Mutating a minibinder against an MH2 domain-containing protein

The target is an MH2 domain-containing protein from Neoptera.

Target sequence: MEQLLSGETGSREWCKLAYWELATRVGRQFSVEPESVNVFTCLPHGDGLCLATLAQTAPEPPPDTVRRTRLKIGLGVTLSSELDGVWVYNRSDNPIFVNSPTLDDPDSRTLLVYRVPSGHCLNIFDRTKPNRRLYCRSNCSPSGPVDPNSVRINFAKSAVQVIRAFIRQWTPVKYSKELP

Starting binder: NGNLDENGRIYGVEDLLRRLRKRYARNKAKLDRAEALLAEDPDSELIKRIIRRLKKRMAKTMKMITEIEDAQQ

Here is the predicted structure of the unmutated complex.
């Protein structure tokens, strides 16, 4: 009986979001517990992470380049935590660009960039893949290690606004009745 | 529709809708089970809390489905 309702007790954070404009970190990390989160600058209900609101904590007005590109985000993206992975849905009118360790060839030294057109979606963190990337991909890059749980999302081709999603790696729950 | 790309990883909105509807159905099944359990133990605050969370989650999922469907019109 408890197995049928397992996982329904309490809240669980599945990612943290961090936001940059150019090379500048903007605001604090945003913790995500609901199964989906909107990341946007203009959404009528304001449910999720509003980047325009987050940017208002800055002491100075933004440069025109940042202001214009921020407005172009509009409806932005939706991140959805599914059993097979984390999905991005591009609700903006512009393509977005994604880097993720789970989208790369594990034998490649180069991170791939995936262009997600408006109205399209992509599994940006594939939970069905084994952890072979951690075993096959040693820290041999001169620029330092790649975070295996970090996904980067660039808005539009300007890439002025960047979201990093730090996906929580969970410990598998055994199917036995050994739970505390 | 756009449910395929050169690498087979970029999907159209139809795949997102399919996933959201599947999530809704899974949560509906959990809700039905939780309501049956509550009928057997009507004073359980744990089961009542689970039901409230499931209903809230389902409402958010349906709202997202509706918004995406409306944008396709």
């Amino acid at each position: 009986m408890e197995q049928l309702l397992s996982g329904e007790t309490g809240s669980r954070e599945w990612c943290k979001l961090a936001y940059w404009e150019l090379a500048t970190r903007v605001g604090r990390q945003f913790s995500v517990e609901p199964e989906s989160v909107n990341v946007f600058t203009c959404l009528p209900h304001g449910d999720g992470l509003c980047l325009a609101t987050l940017a208002q904590t800055a002491p100075e007005p933004p440069p025109d380049t940042v202001r214009r590109t921020r407005l172009k985000i509009g409806l932005g993206v939706t991140l959805s935590s599914e059993l097979d992975g984390v999905w991005v849905y591009n609700r903006s009118d512009n393509p977005i660009f994604v880097n993720s360790p789970t989208l790369d060839d594990p034998d490649s030294r180069t991170l791939l960039v995936y262009r997600v057109p408006s109205g399209h979606c992509l599994n940006i963190f594939d939970r069905t893949k084994p952890n072979r990337r951690l075993y096959c991909r040693s820290n041999c890059s001169p620029s330092g290690p790649v975070d295996p749980n970090s996904v980067r999302i660039n808005f539009a081709k300007s890439a002025v606004q960047v979201i990093r999603a730090f996906i929580r790696q969970w410990t598998p729950v055994k199917y036995s009745k050994e739970l505390p | 529709n756009g449910n395929l790309d050169e690498n087979g990883r970029i999907y159209g909105v139809e795949d997102l809708l399919r996933r959201l509807r599947k999530r809704y159905a899974r949560n509906k099944a959990k809700l039905d089970r939780a309501e049956a359990l509550l009928a057997e133990d009507p004073d359980s605050e744990l089961i009542k809390r689970i039901i409230r969370r499931l209903k809230k989650r389902m409402a958010k999922t349906m709202k997202m489905i509706t918004e995406i469907e409306d944008a396709q019109q």

All structures and binding effects here are computed rather than measured, so they may be mistaken.

1. What does G2D do in the binder's opening loop? Prediction: Affinity is essentially unchanged. Neither glycine nor aspartate makes steady contact with the target, so the added charge has no lasting partner. Elsewhere, binder R53 leaves target G10 and binder R57 loses its salt bridge to target E35, at no apparent cost. The starting binder remains the working design.

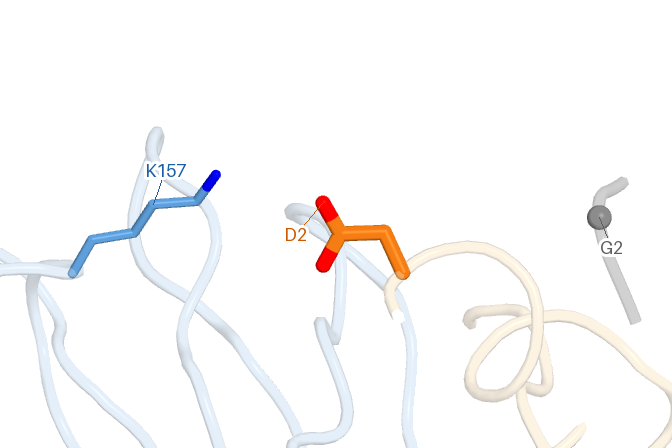
G2D, with the old binder overlaid on the new pose, shows the old residue in gray, the new one in orange and target K157 in blue. Each close-up shows one of several predicted models, with close polar atoms joined by dashes; only those that persist from model to model count as bonds in the text.

2. How does K63E, a charge reversal in the binder's second helix, fare? Prediction: It comes out level and is not kept. Lysine and glutamate both only graze target H45, probably too lightly for their charge to matter.

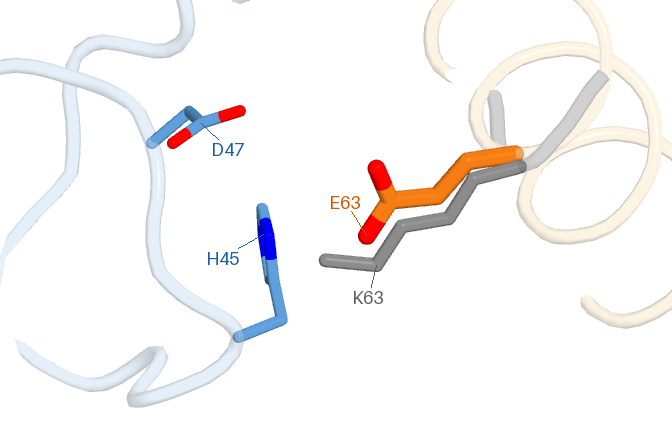
K63E is shown with target H45 and D47.

3. What follows from R57K, also in the second helix? Prediction: The mutation is harmless, with no gain. Arginine forms salt bridges with target E8 and E35 and rests against E35, while lysine keeps only the E35 bridge. A positive charge near these acidic residues may be enough. The working design is unchanged.

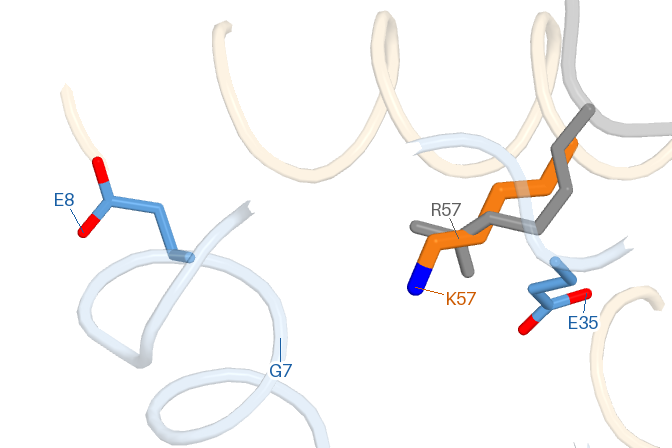
R57K is shown with target G7, E8 and E35.

4. What is the effect of L16Y in the binder's first helix? Prediction: Affinity increases greatly. Leucine sits against target Y89; tyrosine keeps that contact and also reaches target C121. Its broad aromatic ring plausibly suits this patch of target strands better. Elsewhere, binder K60 gains a hydrogen bond to the backbone of target S36, while binder R53 and M64 leave target G10 and T78, respectively. L16Y enters the working design.

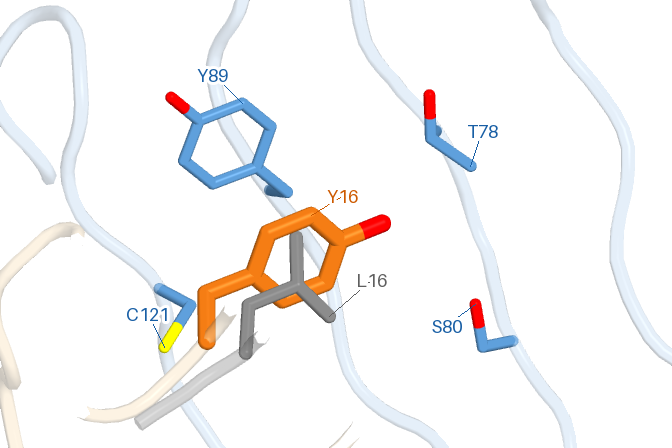
L16Y is shown with target T78, S80, Y89 and C121.

5. How does I68T, late in the second helix, compare? Prediction: It is expected to be a stronger binder. Isoleucine lies against target Y89, whereas the smaller, more polar threonine only brushes it. Binder Y16 also loses contact with target C121, which suggests that this contact is not the main source of tyrosine's benefit. These reduced contacts do not explain the gain. I68T joins L16Y in the working design.

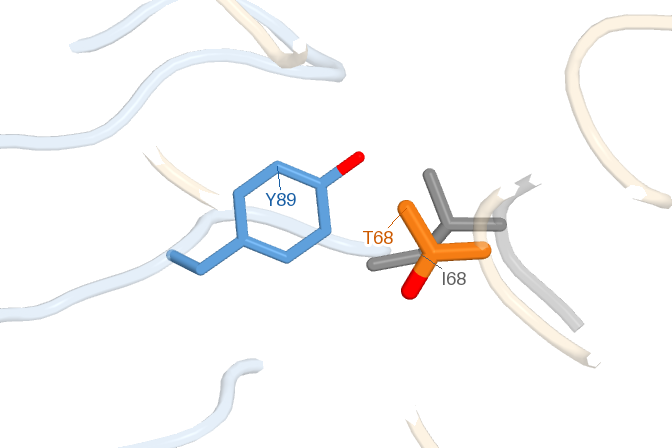
I68T is shown with target Y89.

6. What does R57K do alongside Y16 and T68? Prediction: Affinity stays about the same. Of arginine's salt bridges to target E8 and E35, lysine this time keeps the one to E8, and it still leans on E35. Either positive side chain seems to serve here. The working design retains R57.

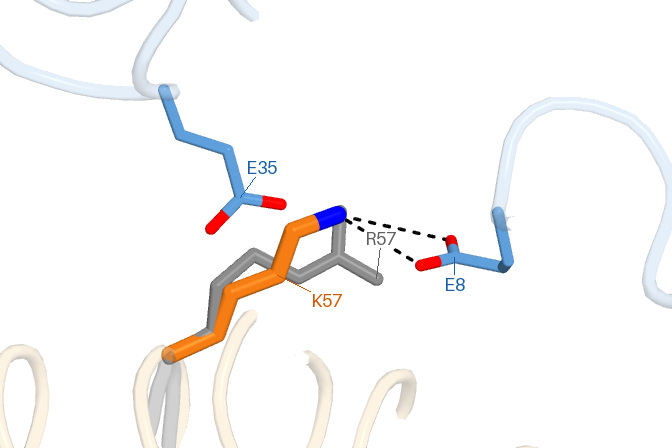
R57K is shown with target E8 and E35.

7. What happens with R19F in the first helix? Prediction: The mutation is harmful. Arginine forms a salt bridge with target D84 and lies against W87. Phenylalanine gives up both and settles against target S80 and E82, while binder R23 loses its hydrogen bond to S80 and gains others to the target backbone. An uncharged ring is probably a poor substitute for arginine among these acidic and polar residues. R19 stays.

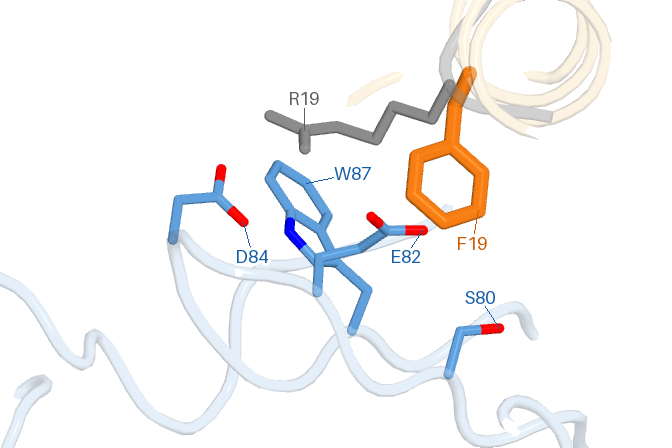
R19F is shown with target S80, E82, D84 and W87.

8. Where does Y16M leave the binder? Prediction: It comes out far behind. Methionine touches target Y89, as tyrosine does, and adds C121. Elsewhere, binder V13 loses Y89 and binder R23 loses its hydrogen bond to target S36, though binder L20 gains contact with Y89. A flexible chain may not support this region as a rigid ring does. The working design keeps Y16.

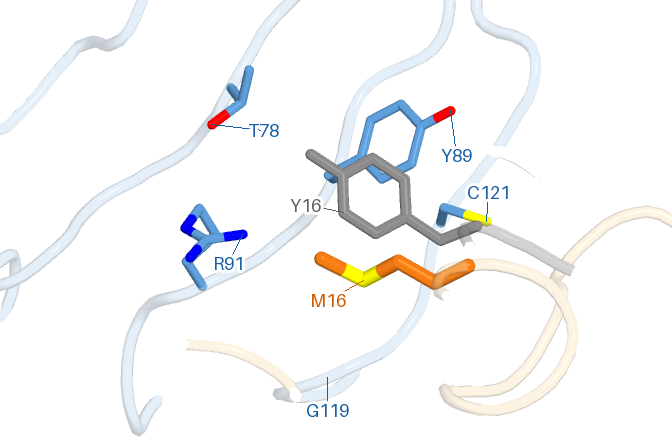
Y16M is shown with target T78, Y89, R91, G119 and C121.

9. What about Y16L, which restores the original residue with T68 now present? Prediction: This is expected to be a much weaker binder. Tyrosine rests on target Y89, but the leucine variant cannot be placed reliably on the target, so its contacts cannot be interpreted. The result agrees with round 4 in favoring tyrosine, which is retained.

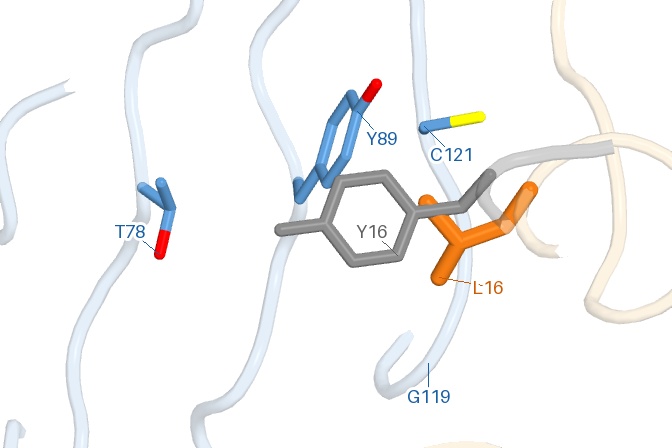
Y16L is shown with target T78, Y89, G119 and C121.

10. How does R33L in the first helix turn out? Prediction: It is neither helpful nor harmful. Arginine touches target L4, and leucine touches both L4 and L5. A hydrophobic side chain is a natural match for these helical leucines, but arginine's long carbon stem may already do the job. The mutation is set aside.

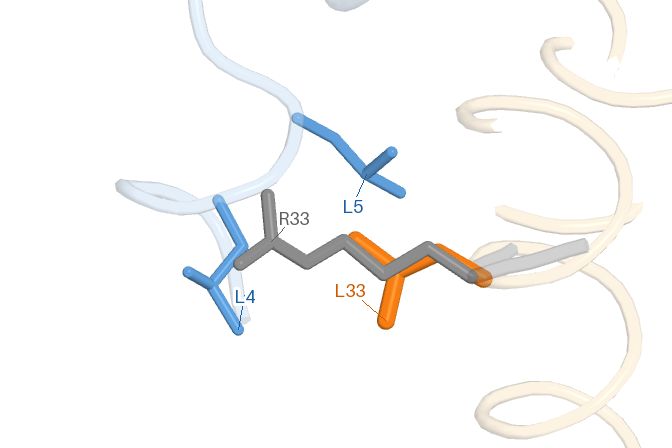
R33L is shown with target L4 and L5.

11. What comes of Y11H in the opening loop? Prediction: The variant comes out even with the working design. Like tyrosine, histidine lies against target W87 and makes a backbone-to-backbone hydrogen bond with target C121. That bond needs no particular side chain, and the smaller ring appears sufficient for W87. Y11 remains.

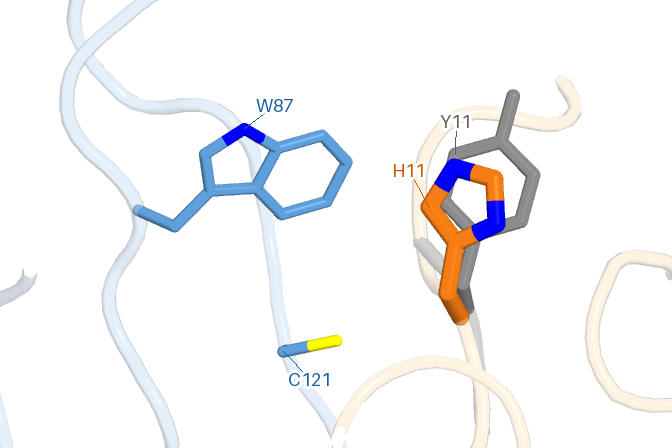
Y11H is shown with target W87 and C121.

12. Does R53N in the second helix change anything? Prediction: Affinity holds roughly steady. In the working design, arginine only skims target E8, T9 and G10, and the shorter asparagine skims just E8, so there seems little to lose. Binder R23 also drops its salt bridge to target E35 without an evident penalty. R53N is not adopted.

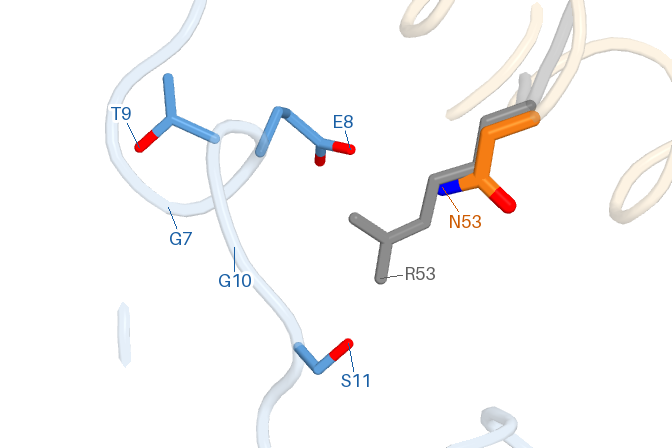
R53N is shown with target G7, E8, T9, G10 and S11.

13. How does the opening loop respond to R9P? Prediction: The mutation is harmless but brings no advantage. Arginine touches target Y114 and hydrogen-bonds to it and to the backbone of target L103, but it also sits near the positive target K129. Proline gives up the hydrogen bonds and nestles against target Y114 and L122. Relief from charge repulsion and the added nonpolar contact may offset the loss. R9 stays.

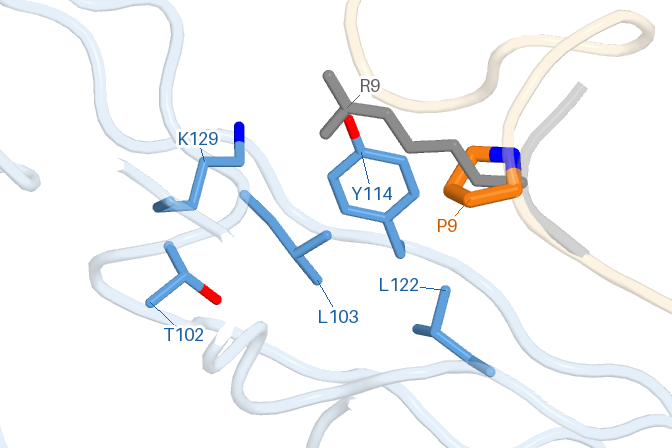
R9P is shown with target T102, L103, Y114, L122 and K129.

14. What does K63R do in the second helix? Prediction: Binding is about as strong as before. Lysine has no stable target contact in the working design, while arginine reaches target H45. Taken with round 2, this suggests a peripheral position that accepts either charge. The mutation is not carried forward.

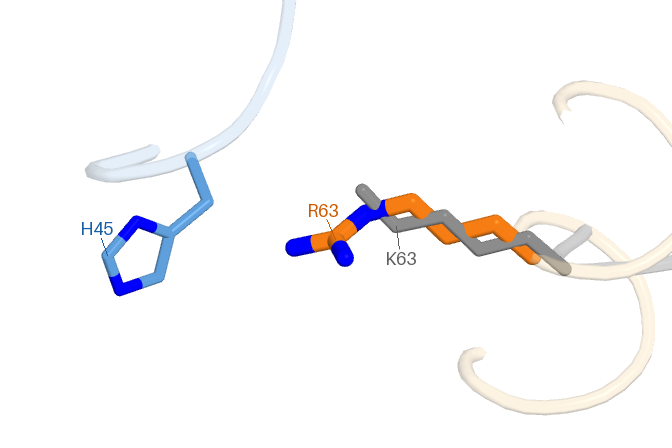
K63R is shown with target H45.

15. What is the result of Y16Q in the first helix? Prediction: Affinity decreases. Glutamine still meets target Y89, but binder R19 loses its salt bridge to target D84. The drop is smaller than with methionine or leucine, so hydrophobicity alone is unlikely to be what this site needs. Tyrosine's combination of a ring and a polar tip may matter, and it stays.

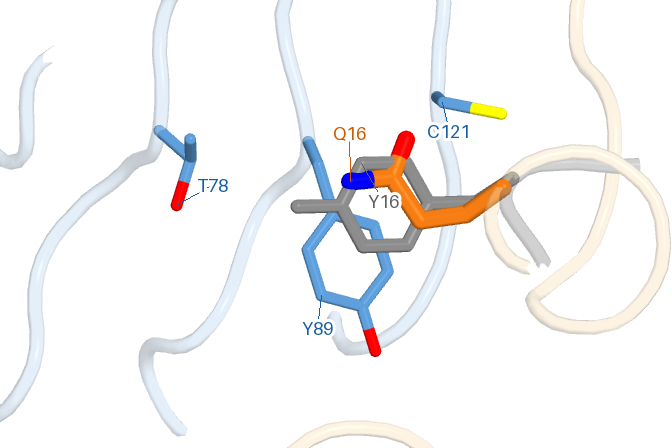
Y16Q is shown with target T78, Y89 and C121.

16. How does K60A in the second helix fare? Prediction: It comes out neither ahead nor behind. Lysine hydrogen-bonds to the backbone of target S36 and forms a salt bridge with target D47; alanine holds no target contact. Such polar interactions may yield little net benefit when water competes for them. The working design keeps K60.

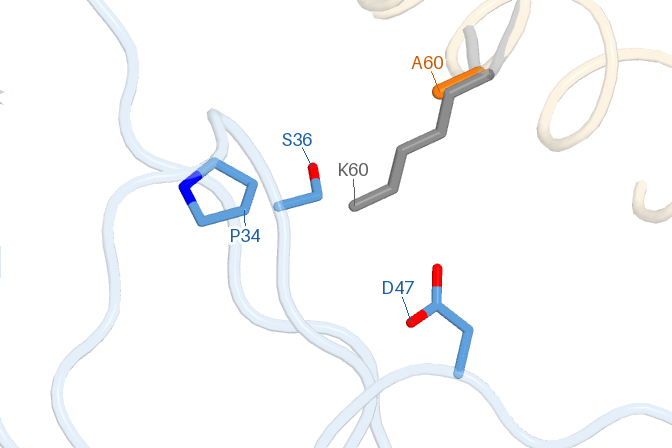
K60A is shown with target P34, S36 and D47.

The best design overall carries L16Y and I68T. It has a confidently modelled interface and is predicted to bind much more strongly than the starting binder.

Final binder: NGNLDENGRIYGVEDYLRRLRKRYARNKAKLDRAEALLAEDPDSELIKRIIRRLKKRMAKTMKMITETEDAQQ

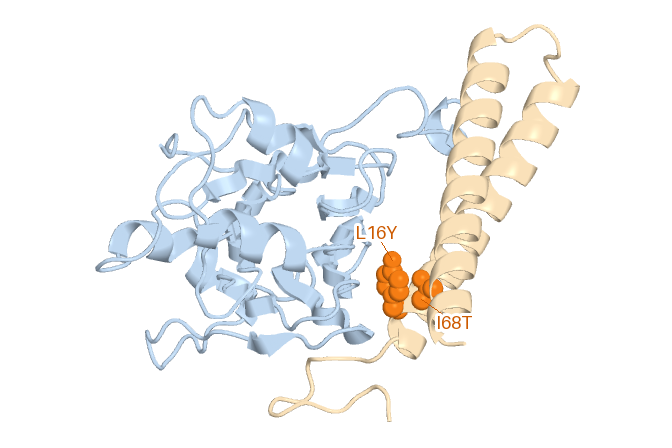
The final complex shows the target in pale blue and the binder in pale orange, with the mutated side chains, Y16 and T68, as orange spheres.

What does this target want from a binder? Above all, the predictions favor tyrosine at binder position 16, against target Y89, and disfavor leucine, methionine and glutamine there. They favor arginine over phenylalanine at binder position 19, where it pairs with target D84 and lies against W87. At binder position 68, threonine is preferred to isoleucine, for reasons the contacts leave open.

Around these positions, the modelled interface uses backbone hydrogen bonds from binder Y11 and V13 to target C121 and G119, polar contacts from binder R23 to target E35, S36 and S80, and hydrophobic contacts from binder L37 and I50 to target L5. Of these binder residues, only Y11 is varied, and histidine does as well. Binder position 57 accepts arginine or lysine beside target E8 and E35, and positions 2, 9, 33, 53, 60 and 63 tolerate the substitutions tried. The predictions thus favor preserving Y16, R19 and T68 over adding contacts at the edges.